Interviewer: An arginine projects from a helix of our target, a Tc1-like transposase DDE domain-containing protein from Pseudomonadota, setting a positive charge beside a hydrophobic patch.

The target sequence is: MRGLRDETHFRRSQEVAVFLREQETNGKFNIYFFDESGASLTPSIPYAWQEIGKTRELPSKRSKRLNILGFINRKNEGQCHFVEESVNSGHVIEAFDAFAARYAEEYAATKVPCLVVLDNAPTHHSGVFKAKIDDWIAQGVCLHYLPTYSPELNLIEILWRKLKYEWLPMSAYKSYGCLKENVKNILFLFGTKYKITFV

The starting design, an 88-residue minibinder, is: SDDEPKPGDTPEQRKAKLLNRLTIFALRVQVQAENDDDMELFDLLFDLIQAIYAGDEAGKERALEALREHFEEKGDKKHERMLKAILR

Backbone model:
């Protein structure tokens, strides 16, 4: 449930977001959106009800899940990282390290900084994560946190919806292996075969 | 990388490098301001960024002075030193 937020801070953060979008249009920033999501075969209750007389206790903690750490921009450019265990700050740091290393060549050539927009989850501001910020800045990558309880401002949510509800075929859900391969193939082709029209 | 002033830079190149370094500084410190819930600092840093991109020299100088005062008031010697180094 969304709690009460500081309306002054939230409105100022919205003004900042609008300003940054305008500067991206003017070529002053390249803005990427970062988020985590996941895909799994975790079934609804129907399977357990349809097999009356069998054990119905399924250990949900042991359902296989493909966690996805993604970066995308409005030009349908992106980068994704996959983690099959619980995501921690180390995984996020590795994703940002890889992203910044790739961006460093463009930064050296253009001097146009990249701004990565992300939420303020604990794994995104842990002590070990904060210790990396200056390293990423040297590669041209700066961070911008979204205001608390503002997922509607993170454009990458559109990617997760497209992936899960439009791009994944029903046949991908036959097995975890199938799901994993389909997700990886689709996200590898993001920007070519799979695109989002941003408004 | 290499936004440091170099011998041979024109005055225009030096100014562009200075403004880029100030912009990166402001973006960096805004992360900390958000993490520390220091909304006054957040607003001052955004005022600086806006003035830089609008070409508003008077606004830039006002924001820089307000930032120096804020860092001094809070005892934020790290960012105070970083800003002084950029402005030299």
């Amino acid at each position: 449930m969304r709690g009460l937020r500081d309306e002054t801070h939230f409105r100022r953060s919205q003004e900042v977001a609008v300003f940054l979008r305008e500067q991206e249009t003017n070529g002053k920033f390249n803005i990427y959106f970062f988020d985590e999501s996941g895909a799994s075969l975790t079934p609804s209750i129907p399977y357990a009800w349809q097999e009356i007389g069998k054990t119905r206790e399924l250990p949900s903690k042991r359902s296989k899940r493909l966690n996805i750490l993604g970066f995308i921009n409005r030009k349908n450019e992106g980068q994704c990282h996959f983690v099959e265990e619980s995501v921690n700050s180390g995984h996020v740091i590795e994703a940002f390290d890889a992203f910044a290393a790739r961006y460093a060549e463009e930064y050296a050539a253009t001097k146009v900084p990249c701004l990565v927009v992300l939420d303020n989850a604990p794994t995104h501001h842990s002590g070990v994560f904060k210790a990396k910020i200056d390293d990423w800045i040297a590669q041209g990558v700066c961070l911008h946190y979204l205001p608390t309880y503002s997922p509607e401002l993170n454009l990458i949510e559109i990617l997760w919806r497209k992936l899960k509800y439009e791009w994944l075929p029903m046949s991908a859900y036959k097995s975890y292996g199938c799901l994993k391969e389909n997700v990886k193939n689709i996200l590898f082709l993001f920007g070519t075969k799979y695109k989002i029209t941003f408004v | 990388s290499d936004d440091e002033p170099k011998p041979g830079d024109t005055p225009e190149q030096r100014k562009a490098k200075l403004l880029n370094r100030l912009t990166i500084f402001a973006l960096r410190v805004q992360v900390q301001a958000e993490n520390d819930d220091d909304m006054e600092l957040f607003d001052l840093l955004f005022d600086l960024i806006q003035a830089i991109y609008a070409g508003d020299e008077a606004g830039k100088e006002r924001a820089l002075e307000a930032l120096r005062e804020h860092f001094e008031e809070k005892g934020d010697k790290k960012h105070e030193r970083m800003l002084k180094a950029i402005l030299r």

What kind of evidence do we have?

Designer: Every structure and binding effect here, however believable, is computed rather than measured.

Interviewer: What happens with threonine in place of Arg28, on the binder's first helix?

Designer: Predicted affinity falls sharply. Arg28 forms a salt bridge with the target's Asp134 and lies against Ile133 and Ile137. Short, uncharged threonine probably cannot do either job, and the mutant has no reliable placement on the target.

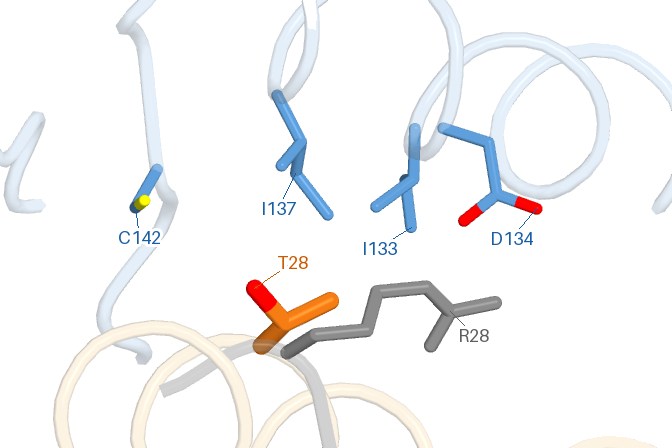
Threonine (orange) in place of Arg28 (gray), with target residues Ile133, Asp134 and Ile137 in blue. Here and below, any dashes link polar atoms that lie close in one sampled model; some don't hold up in repeat predictions, and the text doesn't count them.

Interviewer: And tyrosine in place of Phe46, on the second helix?

Designer: A large predicted loss. Phe46 rests on the target's Arg12, Val16 and Phe19. The added hydroxyl may be awkward to bury there, though the mutant's complex is too uncertain to tell.

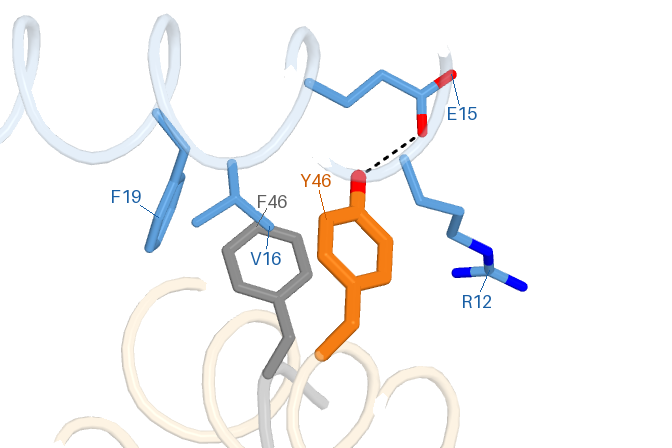
Tyrosine in place of Phe46, with target residues Arg12, Glu15, Val16 and Phe19.

Interviewer: What about leucine in place of Phe46?

Designer: Predicted affinity falls. Leucine is still hydrophobic, but no dependable binding arrangement emerges. Its branched shape may fit that target helix less well than the flat ring does.

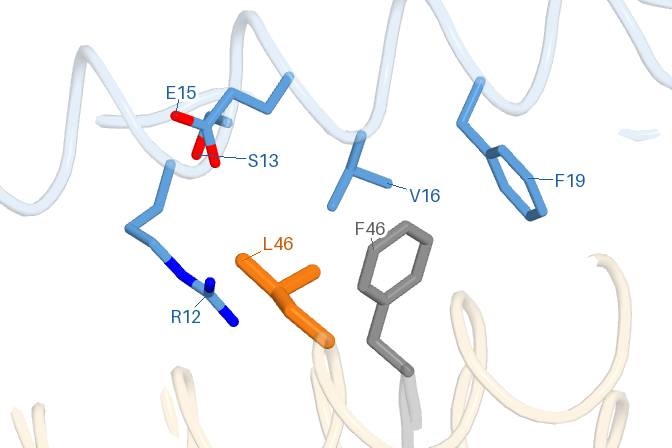
Leucine in place of Phe46, near target residues Arg12, Val16 and Phe19.

Interviewer: How does isoleucine in place of Gln30 fare, on the first helix?

Designer: It brings a steep predicted loss. Gln30 only grazes the target's His144, and the mutant cannot be placed with confidence, so the contacts leave this unexplained.

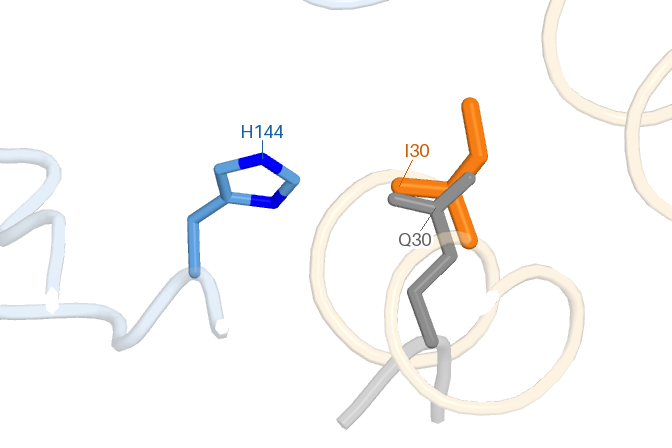
Isoleucine in place of Gln30, with the target's His144.

Interviewer: And valine in place of Phe46?

Designer: Predicted affinity is about level, so the parent stays. Valine keeps the target's Arg12 and Val16 but loses Phe19, and some contacts elsewhere lapse. The ring appears dispensable here, although the contacts don't say why valine outdoes leucine.

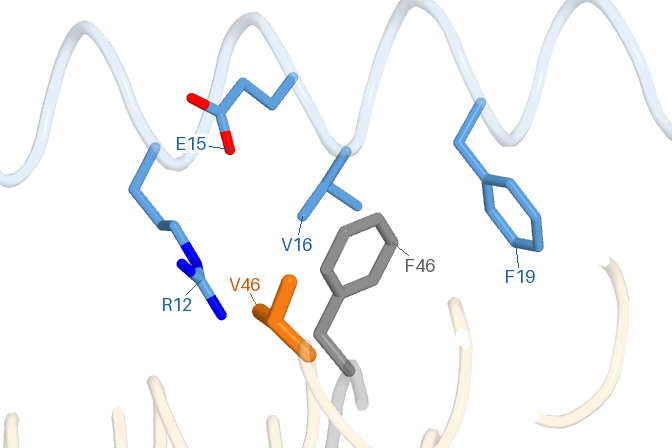
Valine in place of Phe46, beside target residues Arg12, Val16 and Phe19.

Interviewer: What does lysine in place of Arg28 do?

Designer: Predicted affinity falls a long way. The charge is retained, yet no convincing complex forms. In this parent, arginine's longer reach and broader tip may matter for engaging the target's Asp134 and neighbouring isoleucines.

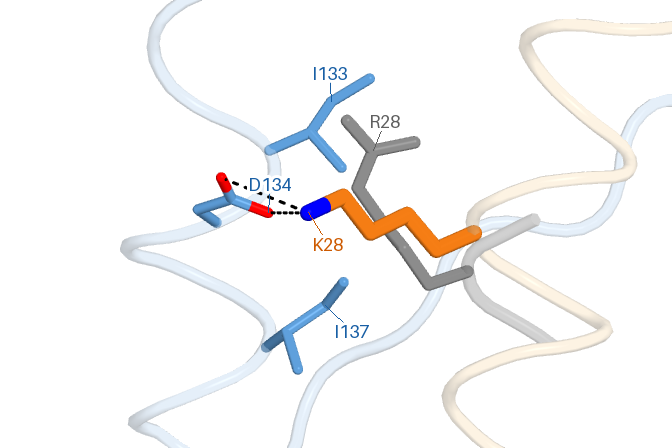
Lysine in place of Arg28, with target residues Ile133, Asp134 and Ile137.

Interviewer: What about lysine in place of Asn20, on the first helix?

Designer: A large predicted gain, and this mutant becomes the parent. Asparagine merely brushes the target's Tyr107. Lysine lies against that tyrosine and hydrogen-bonds both to it and to the backbone of the target's Lys111. Its length probably brings a donor within reach of these partners.

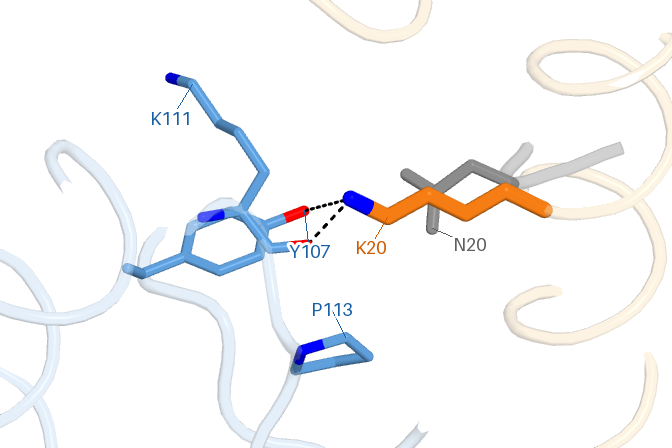
Lysine in place of Asn20, with target residues Tyr107, Lys111 and Pro113.

Interviewer: And lysine in place of Gln50, on the second helix?

Designer: Predicted affinity falls heavily. Both side chains touch the target's Phe19, so the contacts offer no explanation. One possibility is that a positive charge is costly beside this hydrophobic surface.

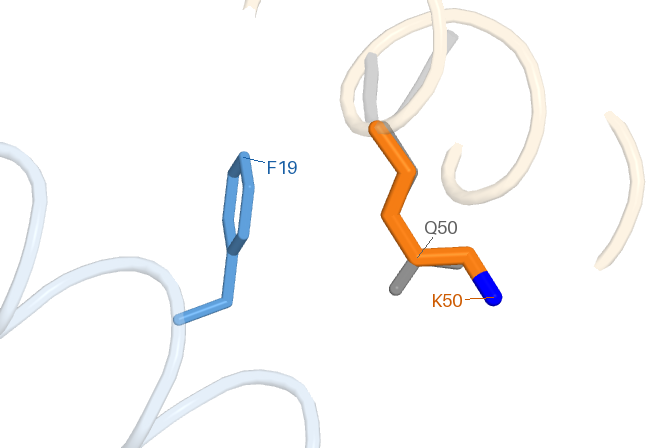
Lysine in place of Gln50, beside the target's Phe19.

Interviewer: How about phenylalanine in place of Leu27, on the first helix?

Designer: Predicted affinity rises, and the mutation is carried forward. Leucine sits against the target's Phe29, Leu115 and Cys142. Phenylalanine keeps those and reaches Leu20 too, presumably filling the patch more fully. Among other gains and losses nearby, the binder's Gln30 acquires a hydrogen bond to the backbone of the target's Tyr145.

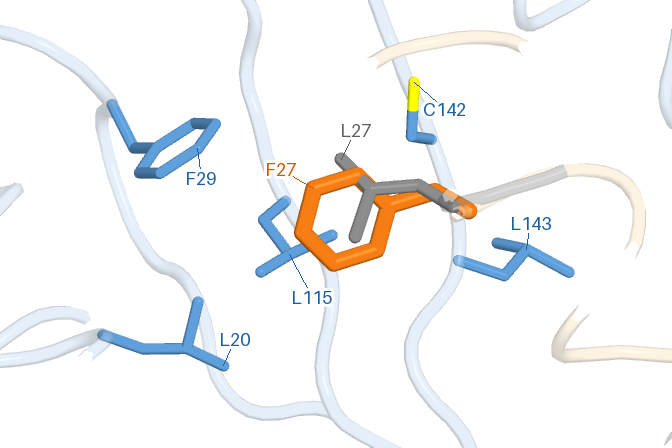
Phenylalanine in place of Leu27, among target residues Leu20, Phe29, Leu115 and Cys142.

Interviewer: And valine in place of Phe27?

Designer: The predicted loss is large. Where the ring spans the hydrophobic patch, the valine mutant finds no trustworthy fit. With phenylalanine ahead of leucine too, this position seems to reward bulk.

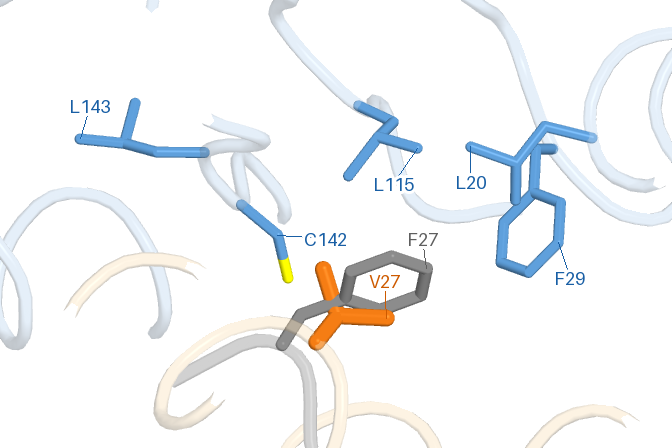
Valine in place of Phe27, laid onto the parent's pose, with target residues Leu20, Phe29, Leu115 and Cys142.

Interviewer: What comes of tryptophan in place of Asp37, on the second helix?

Designer: A predicted gain, making this the new parent. Aspartate skims the target's Arg2, while tryptophan has no lasting contact with the target. The binder shifts, however: its Lys20 meets the target's Pro113, its Ile24 trades Cys142 for Phe29, its Phe27 trades Phe29 for Val16, and its Arg28 leaves Ile133. The benefit may come indirectly from this reseating.

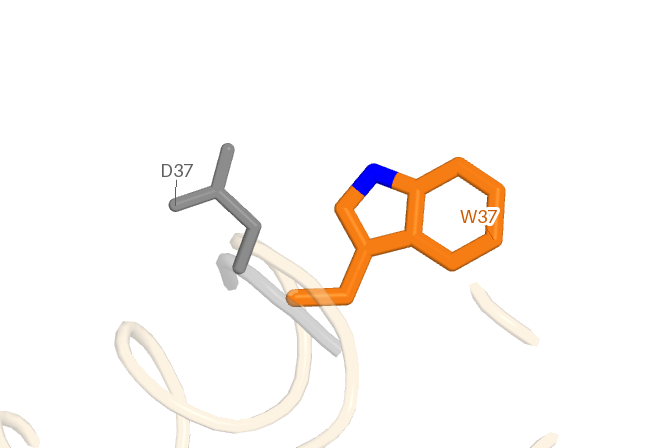
Tryptophan in place of Asp37, with the old binder laid onto the new pose and no target residue close enough to draw.

Interviewer: What about glutamine in place of Phe46?

Designer: Predicted affinity falls. In this parent the ring covers the target's Arg12, Glu15, Val16 and Phe19, whereas glutamine keeps only Arg12 and Val16. Valine manages with those same partners in the starting design, so polarity may be the trouble, or contacts lost elsewhere, such as the binder's Phe42 against Val16.

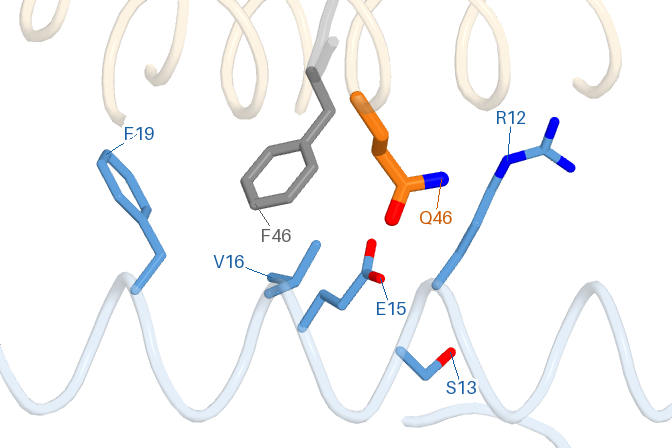
Glutamine in place of Phe46, with target residues Arg12, Glu15, Val16 and Phe19.

Interviewer: How does lysine in place of Arg28 fare in this parent?

Designer: Predicted affinity is essentially unchanged, and arginine stays. Lysine preserves both the salt bridge to the target's Asp134 and the contact with Ile137. The same mutation is very costly in the starting design, so the mutations adopted since may make the interface more forgiving.

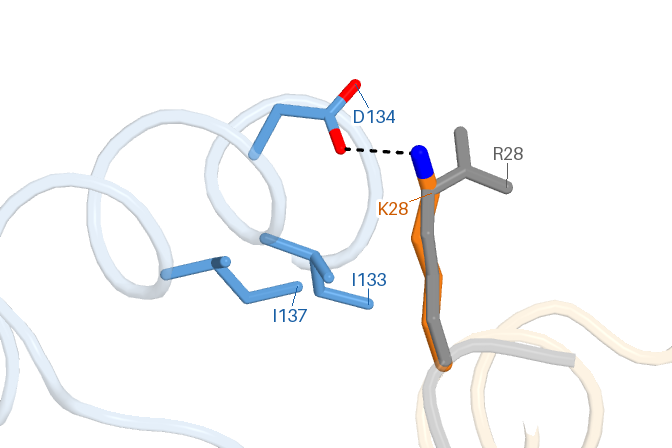
Lysine in place of Arg28, near target residues Ile133, Asp134 and Ile137.

Interviewer: And leucine in place of Lys20?

Designer: That gives a predicted loss. Leucine touches the target's Phe29 and Pro113, but gives up Tyr107 and the hydrogen bond to the Lys111 backbone. Hydrophobic contact apparently cannot replace what lysine's amino group supplies.

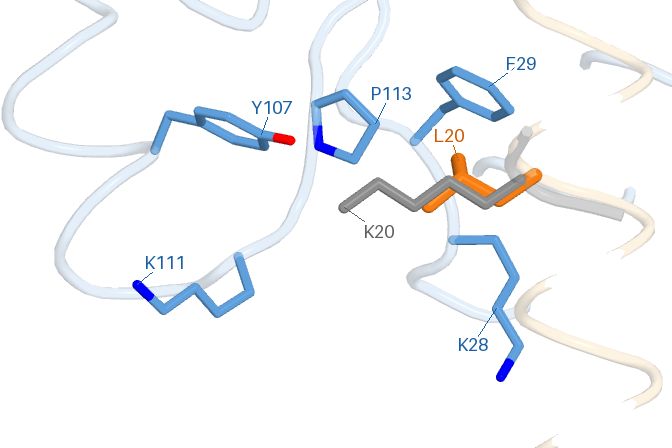
Leucine in place of Lys20, with target residues Phe29, Tyr107, Lys111 and Pro113.

Interviewer: What about leucine in place of Gln32, on the first helix?

Designer: Predicted affinity holds about steady, and the parent is kept. Glutamine hydrogen-bonds to the backbone of the target's Lys130, while leucine leans on Lys130 and Ile133. The exchange looks roughly even.

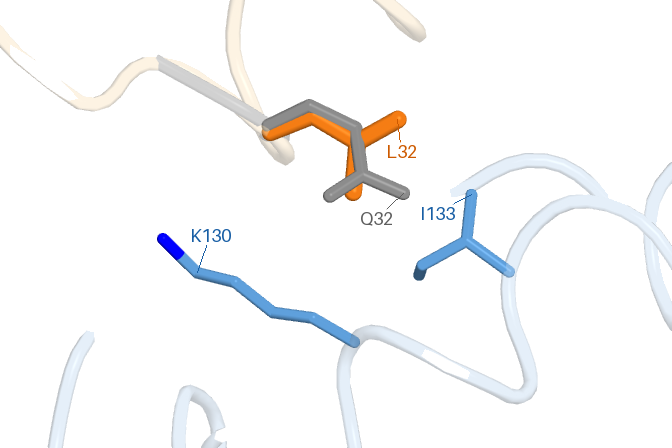
Leucine in place of Gln32, beside target residues Lys130 and Ile133.

Interviewer: Which design comes out best overall?

Designer: The one combining lysine in place of Asn20, phenylalanine in place of Leu27 and tryptophan in place of Asp37. Its predicted affinity is far above the starting design's, and its interface is modelled with confidence.

Its sequence is: SDDEPKPGDTPEQRKAKLLKRLTIFAFRVQVQAENDWDMELFDLLFDLIQAIYAGDEAGKERALEALREHFEEKGDKKHERMLKAILR

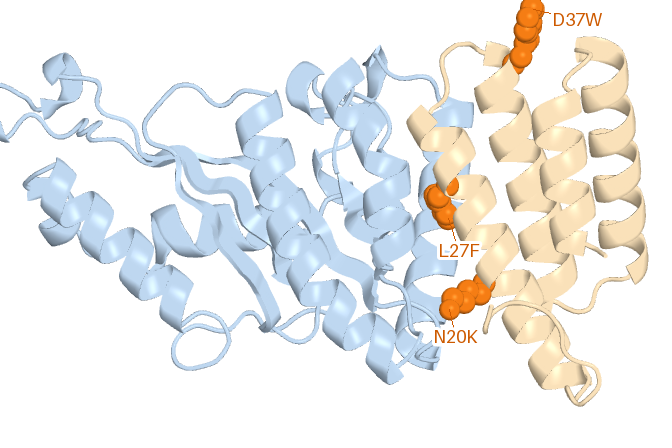
The whole final complex, with the target pale blue, the binder pale orange and the side chains that differ from the start as orange spheres.

Interviewer: So what does this target want from a binder?

Designer: On the binder's first helix, the predictions favor a long hydrogen-bond donor at position 20, reaching the target's Tyr107 and Lys111 backbone, and a large hydrophobic ring at 27, against Val16, Leu20, Leu115 and His144. Position 28 does best with a positive charge facing the target's Asp134, arginine being the safer choice. The binder's Gln30 and Val31 engage the target strand around His144 and Tyr145.

On the second helix, they favor phenylalanine at 46, with valine tolerated in the starting design, and tryptophan at 37, probably for an indirect effect. The binder's Asp43 and Asp47 form salt bridges with that projecting target arginine, Arg12, although no mutant tests them. The predictions argue against short side chains at 27 or 28, leucine at 20, isoleucine at 30, lysine at 50, and tyrosine, leucine or glutamine at 46.